The target was Enhancer of rudimentary homolog.

Target sequence: MSHTILLVQPTKRPEGRTYADYESVNECMEGVCKMYEEHLKRMNPNSPSITYDISQLFDFVDDLADLSCLVYRADTQTYQPYNKDWIKEKIYVLLRRQAQQAGK

Starting nanobody, numbered sequentially rather than by an antibody scheme: EVQLVESGGGLVQAGGSLRLSCAASGRLSRYPDVGWFRQAPGKERTFVARIDLYLGETYYADSVKGRFTISRDNAKNTVYLQMNSLKPEDTAIYYCAAEKLIIGGPNLDYWGQGTQVTVSS

The predicted pose of the binder on its target:
Amino acid sequence: MSHTILLVQPTKRPEGRTYADYESVNECMEGVCKMYEEHLKRMNPNSPSITYDISQLFDFVDDLADLSCLVYRADTQTYQPYNKDWIKEKIYVLLRRQAQQAGK
Amino acid sequence: EVQLVESGGGLVQAGGSLRLSCAASGRLSRYPDVGWFRQAPGKERTFVARIDLYLGETYYADSVKGRFTISRDNAKNTVYLQMNSLKPEDTAIYYCAAEKLIIGGPNLDYWGQGTQVTVSS
């Protein structure tokens, strides 16, 4: 498991910058999905469930002014930075795998 | 949502080649999985080839490996199937399909109308 720090800047204003940390890359990617799901809950507070396609999630990510993460590498004892495109790819791999395991 | 139109089918002698095109009315980049399936008369539709548009990975049925190549042209919003060394058993209606990955519900599949490929001996 690689400790992972997510760095979020929702708008161009630097005052809105925040971070969260996770015990793994996959938990971090799930964290990004949850951030979008909370956005959807705010937009649709009376909906009984949350449903979206992956392109809607990626449009949301693209609309963030910045999104990146730092992944701990035990072999070098350093944190490797990764950008939005890498994060989107890892989210896609995670969600595809989860869909396959659910028999979709 | 998306409309898929196949083209490029026809009659060809064994050993020949054809290139099928799947043109989309919407952004194919919204569909991470695009593929080709075929249906011979009286048989079930079977998998031929697919491409994962996010990762660029390609997959082929064993019966077509080495003879068929799936590719894409993002500028033309089109996926292609290059079919070489055609055999009579490749005779079928070929369908293009796109899959939308849905979180919180079932995935959605979209199918074209199909294009006939006939390989004479």

All structures and effects described here came from computer prediction, and none was confirmed by experiment.

The first mutant carried R30->S + P106->I. In the starting design, which served as the first reference, R30 of CDR1 formed a salt bridge with target D53 and lay against target S55, while P106 of CDR3 grazed target K104. Predicted binding moved downward. Serine only brushed S55, isoleucine found no steady partner, and the binder's I102 and G105 lost their backbone hydrogen bonds to K104. Losing the charge or loosening CDR3 could each have been responsible.

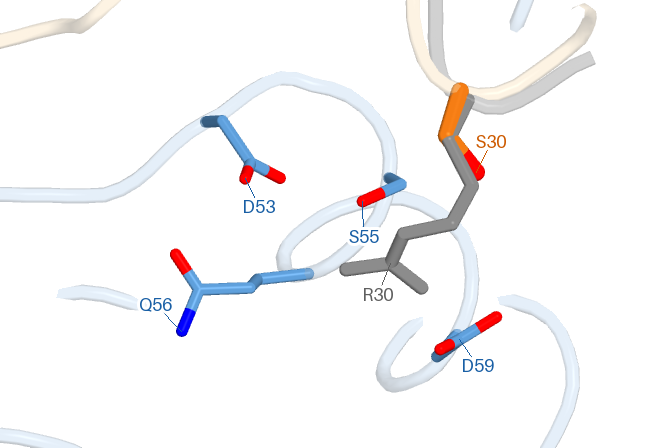
R30->S near target D53, S55, Q56 and D59, with the old side chain gray, the new one orange and target residues blue. Only one of the repeated predictions is pictured each time, with dashes for its possible hydrogen bonds; the text counts only contacts that most of the models share.

Next came D33->E, at a CDR1 position with no steady target contact. The swap helped predicted binding, and this mutant became the reference. Glutamate kept the negative charge and just reached target Y92. Its extra methylene may have been useful, though so faint a contact explained little.

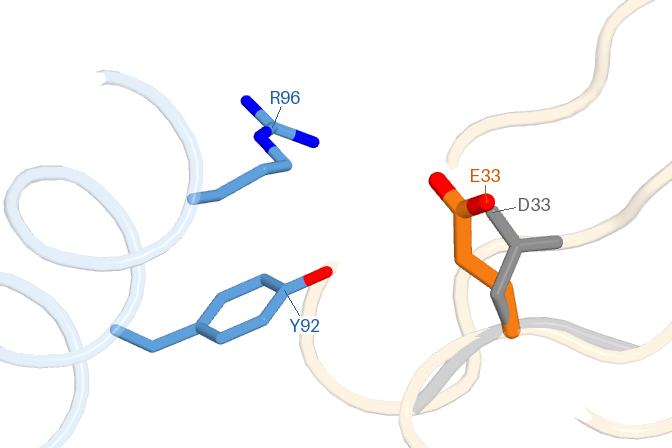
D33->E beside target Y92 and R96.

R30->L replaced an arginine that, in the new reference, rested on target S55 without a salt bridge. One would expect this mutant to bind more weakly than the reference. Leucine still met S55, but in CDR3, L101 and I103 lost contact with target I54, and I102 with target Y52. The cost seemed to lie in how the neighboring loop sat.

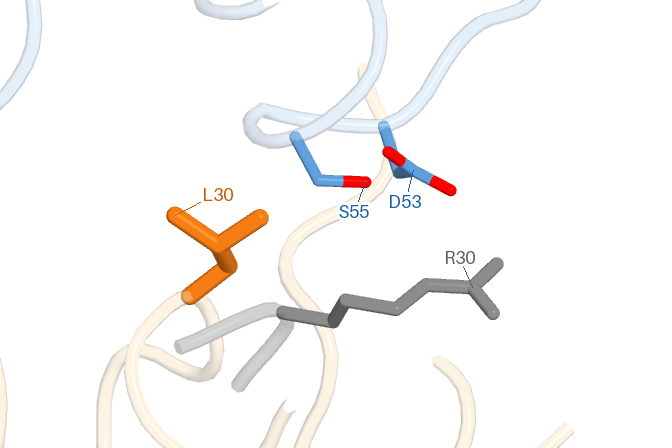
R30->L with target D53 and S55.

I102->K changed a CDR3 residue lying against target Y52 and D53. Predicted affinity decreased. Lysine kept both contacts and made a backbone hydrogen bond to target K104, but formed no salt bridge with D53. The contacts did not explain the loss; perhaps a flexible chain supported the loop less well than a β-branched one.

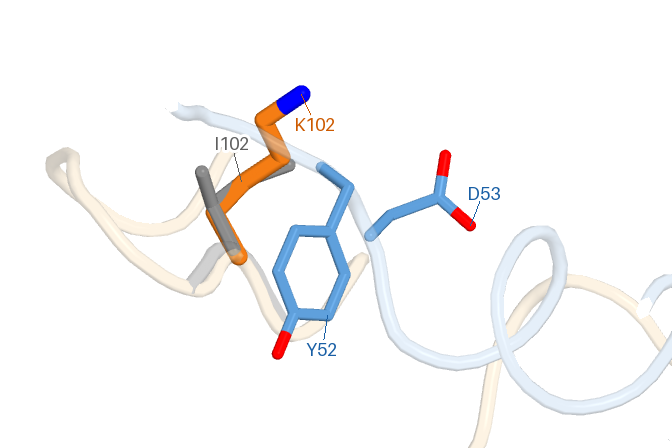
I102->K alongside target Y52 and D53.

L55->M + L101->I altered two loops. L55 in CDR2 touched E89, Y92 and V93 on a target helix. L101 touched target I54, Y92 and L95 and shared a backbone hydrogen bond with I54. The computed verdict was a large loss. Methionine retained only Y92, while isoleucine kept the hydrogen bond but shifted its side chain to target R96. Hydrophobic packing had thinned at both positions, so neither swap could be blamed alone.

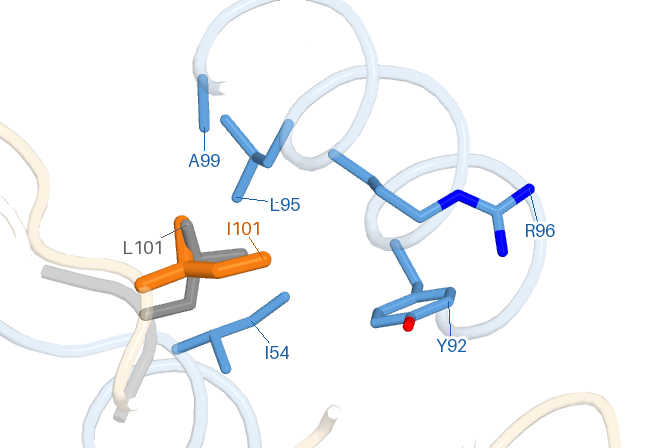
L101->I among target I54, Y92, L95, R96 and A99.

I102->L exchanged the isoleucine over target Y52 and D53 for its isomer. Introduced into the binder, it severely compromised predicted affinity. Leucine touched target T51 and D53 but left Y52, and the binder's L101 and I103 both came away from target I54. R30 regained its salt bridge without rescuing the design. With size unchanged, the position of the branch probably mattered.

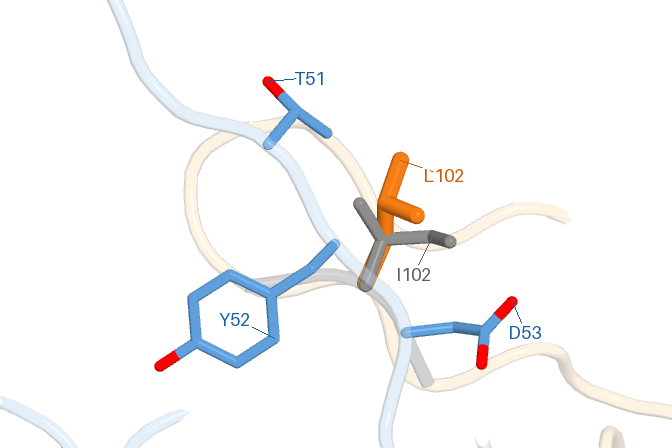
I102->L near target T51, Y52 and D53.

L55->V shortened the leucine spanning target E89, Y92 and V93. Modelled binding went down. Valine held E89 and Y92 but no longer reached V93, as had also happened with methionine. Leucine's length and forked tip appeared to suit this stretch of helix.

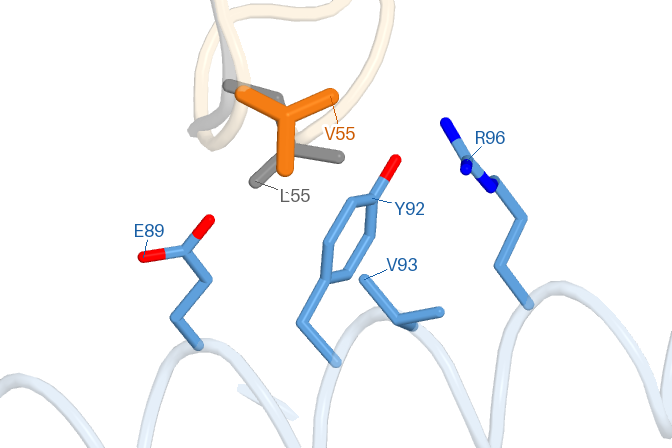
L55->V facing target E89, Y92, V93 and R96.

Y31->F removed a hydroxyl from a CDR1 residue that had no lasting contact with the target. The change helped predicted binding and was carried forward alongside E33. Phenylalanine made no steady contact either, so any benefit was presumably indirect, perhaps through the shape of the loop.

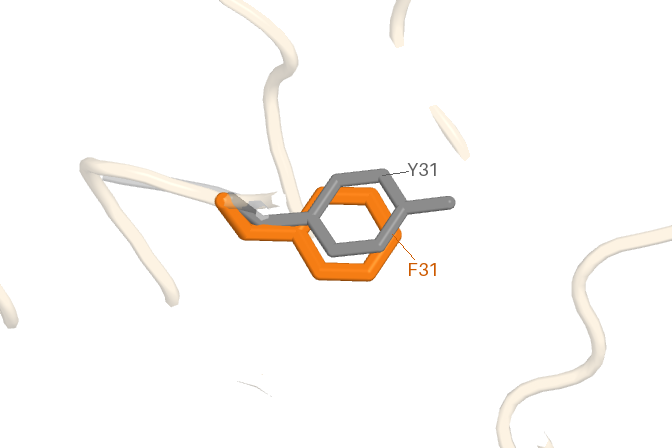
Y31->F, with no target residue close enough to be drawn.

I102->W put a large ring in place of the isoleucine, which now touched target Y52 and D53 and hydrogen-bonded through its backbone to target K104. This mutant would be expected to bind far more weakly. Tryptophan kept Y52 and D53, but its backbone bond to K104 disappeared, as did that of the binder's G105. Binder E57 also lost its salt bridge to target R96. Like lysine and leucine, tryptophan lacked the β-branch that may have held this loop in shape.

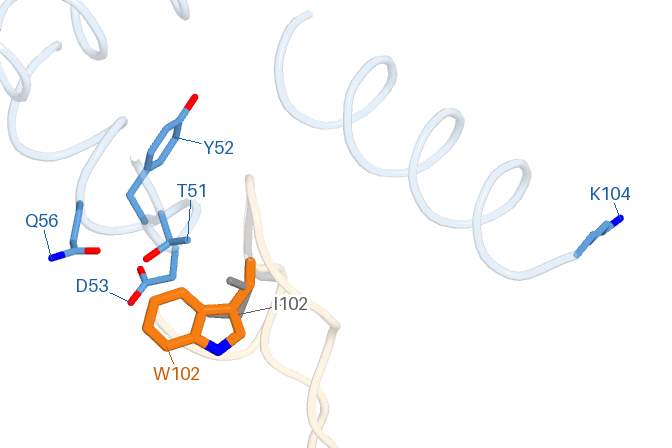
I102->W with target T51, Y52, D53, Q56 and K104.

D52->I replaced a CDR2 aspartate that lay against target Y92, hydrogen-bonded to it and formed a salt bridge with target R96. Predicted affinity fell sharply. Isoleucine kept only nonpolar contact with Y92. The binder's E33 took over both polar interactions and its E99 also paired with R96, yet E57 lost its bridge and Y54 left target I54. The substitutes apparently could not match a short polar group at position 52.

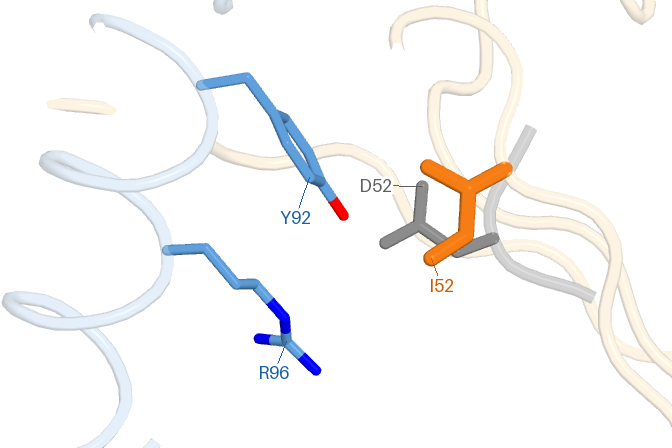
D52->I next to target Y92 and R96.

In Y54->N + I103->L, both original residues were well engaged. Binder Y54 in CDR2 contacted target I54, F58 and Y92. Binder I103 contacted target Y52, I54 and L95 and shared a backbone hydrogen bond with Y52. The prediction was a heavy loss. The mutant could not be placed reliably on the target, so its contacts were unknown. Removing the aromatic ring was a plausible cause, but so was reshaping residue 103.

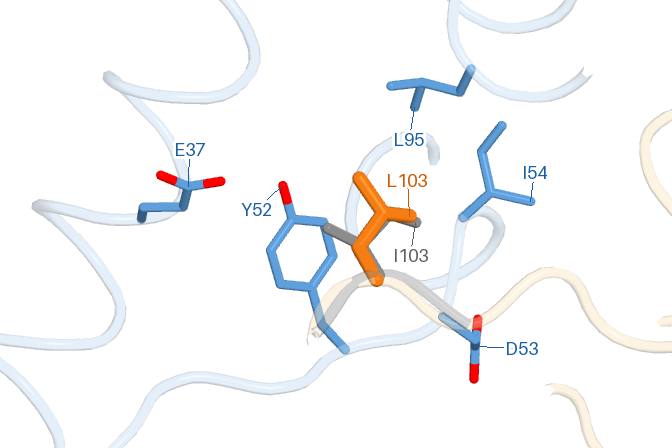
I103->L with target E37, Y52, D53, I54 and L95.

L101->I was then tested alone, replacing the leucine that touched target I54, Y92 and L95 and bonded to the I54 backbone. It gave a much poorer predicted affinity. Isoleucine touched target I54, R96 and A99 but lost Y92, L95 and the hydrogen bond, and the binder's Y54 and I103 lost target I54. Branching close to the backbone seemed to steer this side chain off the hydrophobic patch.

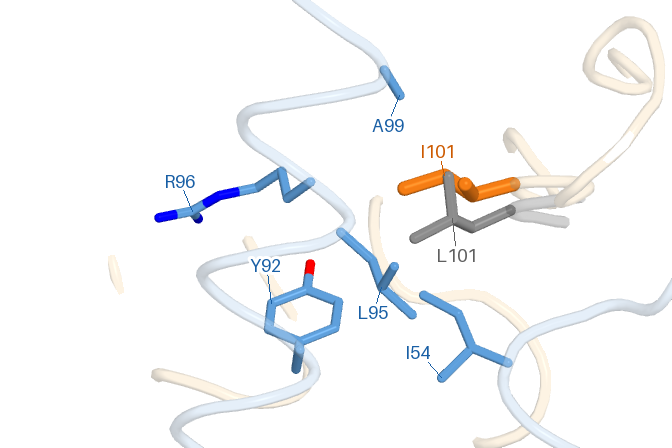
L101->I as a single swap, with target I54, Y92, L95, R96 and A99.

R30->I + L101->F changed an arginine that by now only skimmed target S55, together with the same leucine on target I54, Y92 and L95. Predicted binding moved upward, and both swaps entered the reference. Isoleucine settled against S55. Phenylalanine preserved all of leucine's contacts, including the backbone bond, and extended to target R96 and A99. The salt bridge to R96 passed from the binder's D52 and E57 to its E99. A flat ring covering more of the patch was an attractive explanation, but neither swap was tested alone.

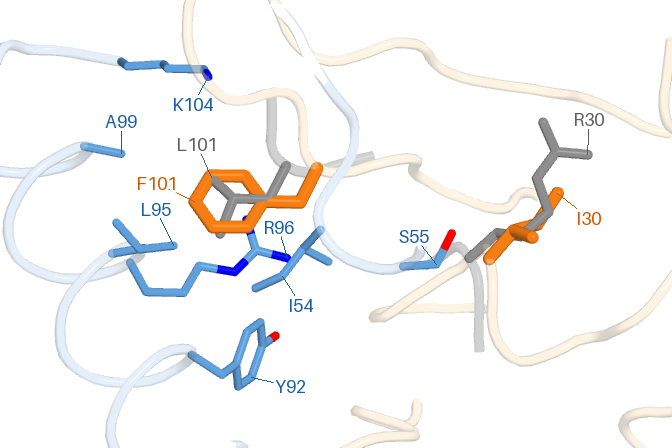
L101->F and R30->I with target I54, S55, Y92, L95, R96, A99 and K104.

L53->I + G105->A paired a CDR2 residue lacking steady target contact with the CDR3 glycine whose backbone bonded to target K104. The pair badly hurt predicted binding. Isoleucine grazed target Y92, and alanine grazed target T51 without the K104 bond. Elsewhere, binder I30 left target S55, L55 left target V93, and E99 gave up target R96 to D52. Such scattered changes suggested that the binder had shifted on the target.

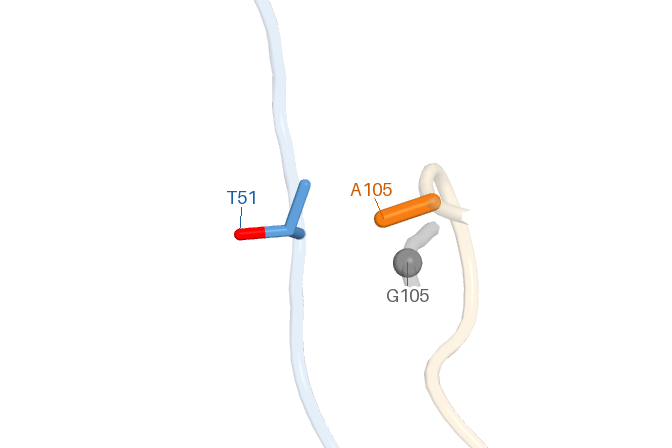
G105->A, from the double mutant, near target T51.

F101->W enlarged the ring that covered target I54, Y92, L95, R96 and A99 and whose backbone bonded to I54. One would expect much weaker binding from this mutant. Tryptophan stayed on the helix residues but lost both the packing and the hydrogen bond with I54. Binder Y54 also left target I54, and L55 left target V93. The indole was probably too large to fit while the two backbones stayed paired.

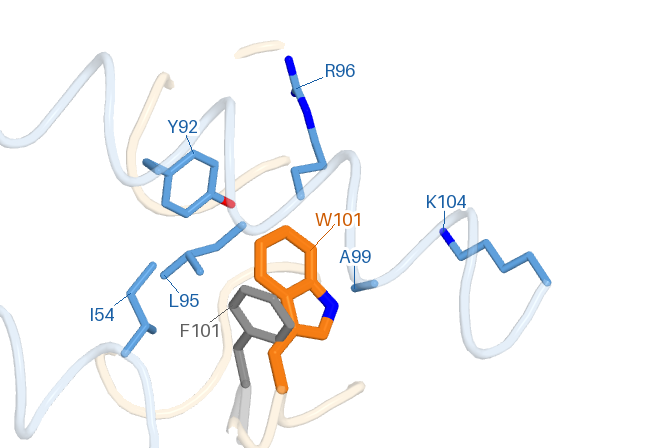
F101->W among target I54, Y92, L95, R96, A99 and K104.

G105->A on its own added a methyl group to the glycine bonded to target K104. Predicted affinity was about maintained, and the reference kept its glycine. Alanine preserved the backbone hydrogen bond, so there seemed to be room for it. The earlier double mutant's loss therefore pointed to L53->I, alone or in combination with the alanine.

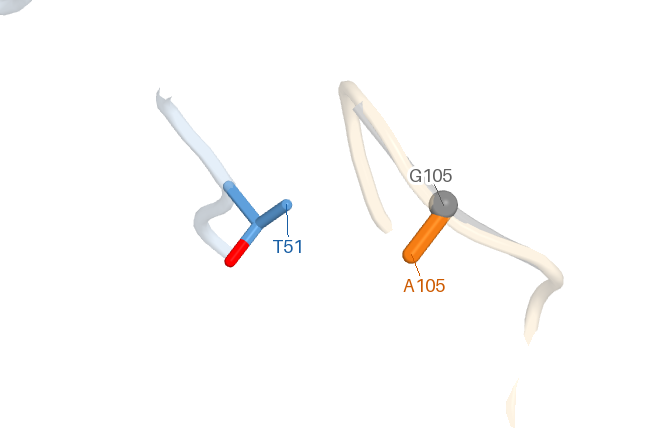
G105->A as a single swap, near target T51.

D52->Y replaced the aspartate that still touched and hydrogen-bonded to target Y92. The computed verdict was a loss. The new tyrosine lay against target E89 and V93 instead. Binder E33 picked up the bond to Y92, but Y54 and L55 both lost contact with that ring. Tyrosine was probably too long to do aspartate's job and displaced its CDR2 neighbors.

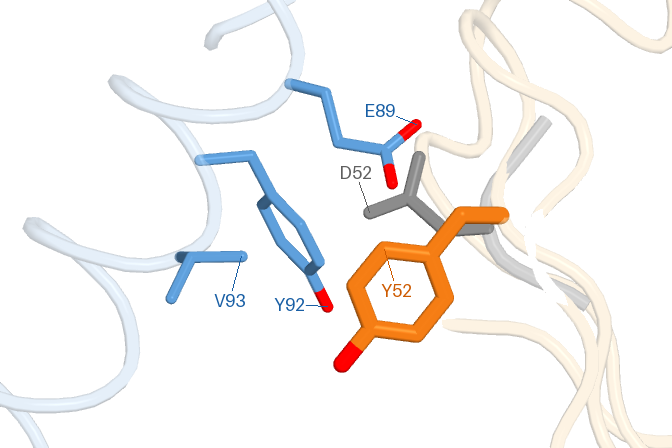
D52->Y with target E89, Y92 and V93, the old binder laid onto the new pose.

D52->V + G105->Y changed both the aspartate bonded to target Y92 and the glycine bonded to target K104. Together they left predicted affinity greatly reduced. Valine touched Y92 but could not hydrogen-bond to it. Tyrosine merely brushed target T51, and the bonds to K104 from binder positions 102, 105 and 107 all vanished. A missing polar group and a crowded CDR3 may both have contributed.

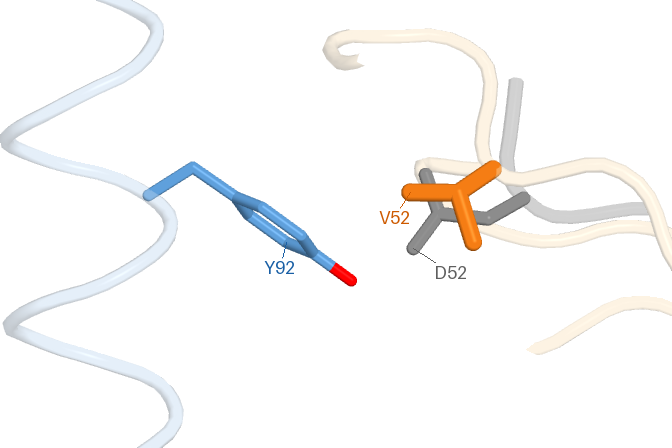
D52->V beside target Y92.

F101->E put a charge in place of the ring that spanned target I54, Y92, L95, R96 and A99. Predicted binding dropped steeply. Glutamate formed a salt bridge with R96 and still touched A99, but lost I54, Y92, L95 and the backbone bond. An ion pair at the edge of the patch seemed a poor exchange for covering its hydrophobic center.

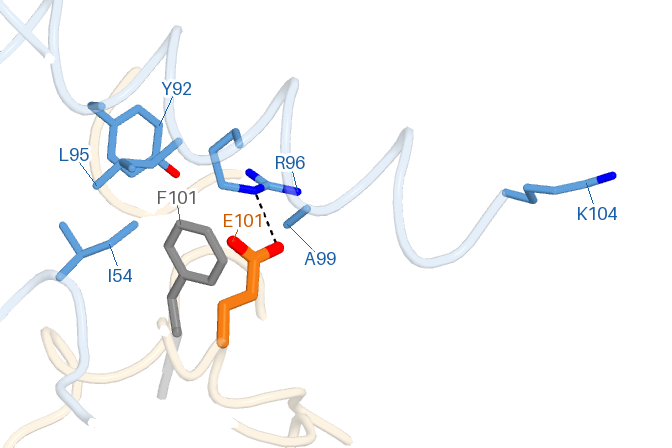
F101->E with target I54, Y92, L95, R96, A99 and K104.

The best design combined R30->I + Y31->F + D33->E + L101->F. It was predicted to bind far better than the starting nanobody, and its interface was modelled with confidence.

Final sequence: EVQLVESGGGLVQAGGSLRLSCAASGRLSIFPEVGWFRQAPGKERTFVARIDLYLGETYYADSVKGRFTISRDNAKNTVYLQMNSLKPEDTAIYYCAAEKFIIGGPNLDYWGQGTQVTVSS

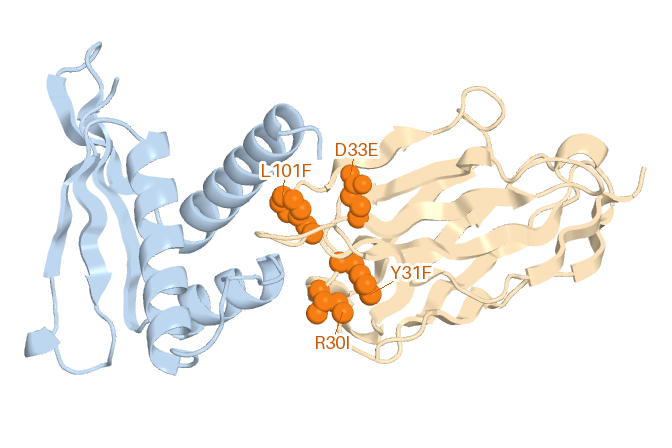
The final complex, with the target pale blue, the binder pale orange and the side chains that differ from the start as orange spheres.

Overall, the predictions favored a binder that covered the target's hydrophobic patch around I54, F58, Y92 and L95 while pairing backbones with target Y52 and I54. CDR3 carried much of this through F101, I102 and I103. Position 101 suited leucine or, alongside I30, phenylalanine, whereas β-branching, a larger ring or a negative charge fared badly. Position 102 preferred isoleucine to every alternative tried. Glycine or alanine at 105 preserved the backbone bond to target K104.

In CDR2, the predictions favored a short polar aspartate at 52 to hydrogen-bond with target Y92, and leucine at 55 to reach target V93. The binder's aromatic Y54, along with I103 and L53, looked worth keeping, although each was changed only as part of a pair. CDR1 benefited from E33 and F31 for reasons the contacts left unclear, while serine (in a pair) and leucine at 30 both fell short.

Salt bridges, from binder R27 to target D59 and binder E99 to target R96, completed the final interface, but new ones never rescued a mutant that had lost core packing. The changes most clearly to avoid were those that pulled the binder off target I54 or Y92, even when they looked as mild as exchanging leucine and isoleucine.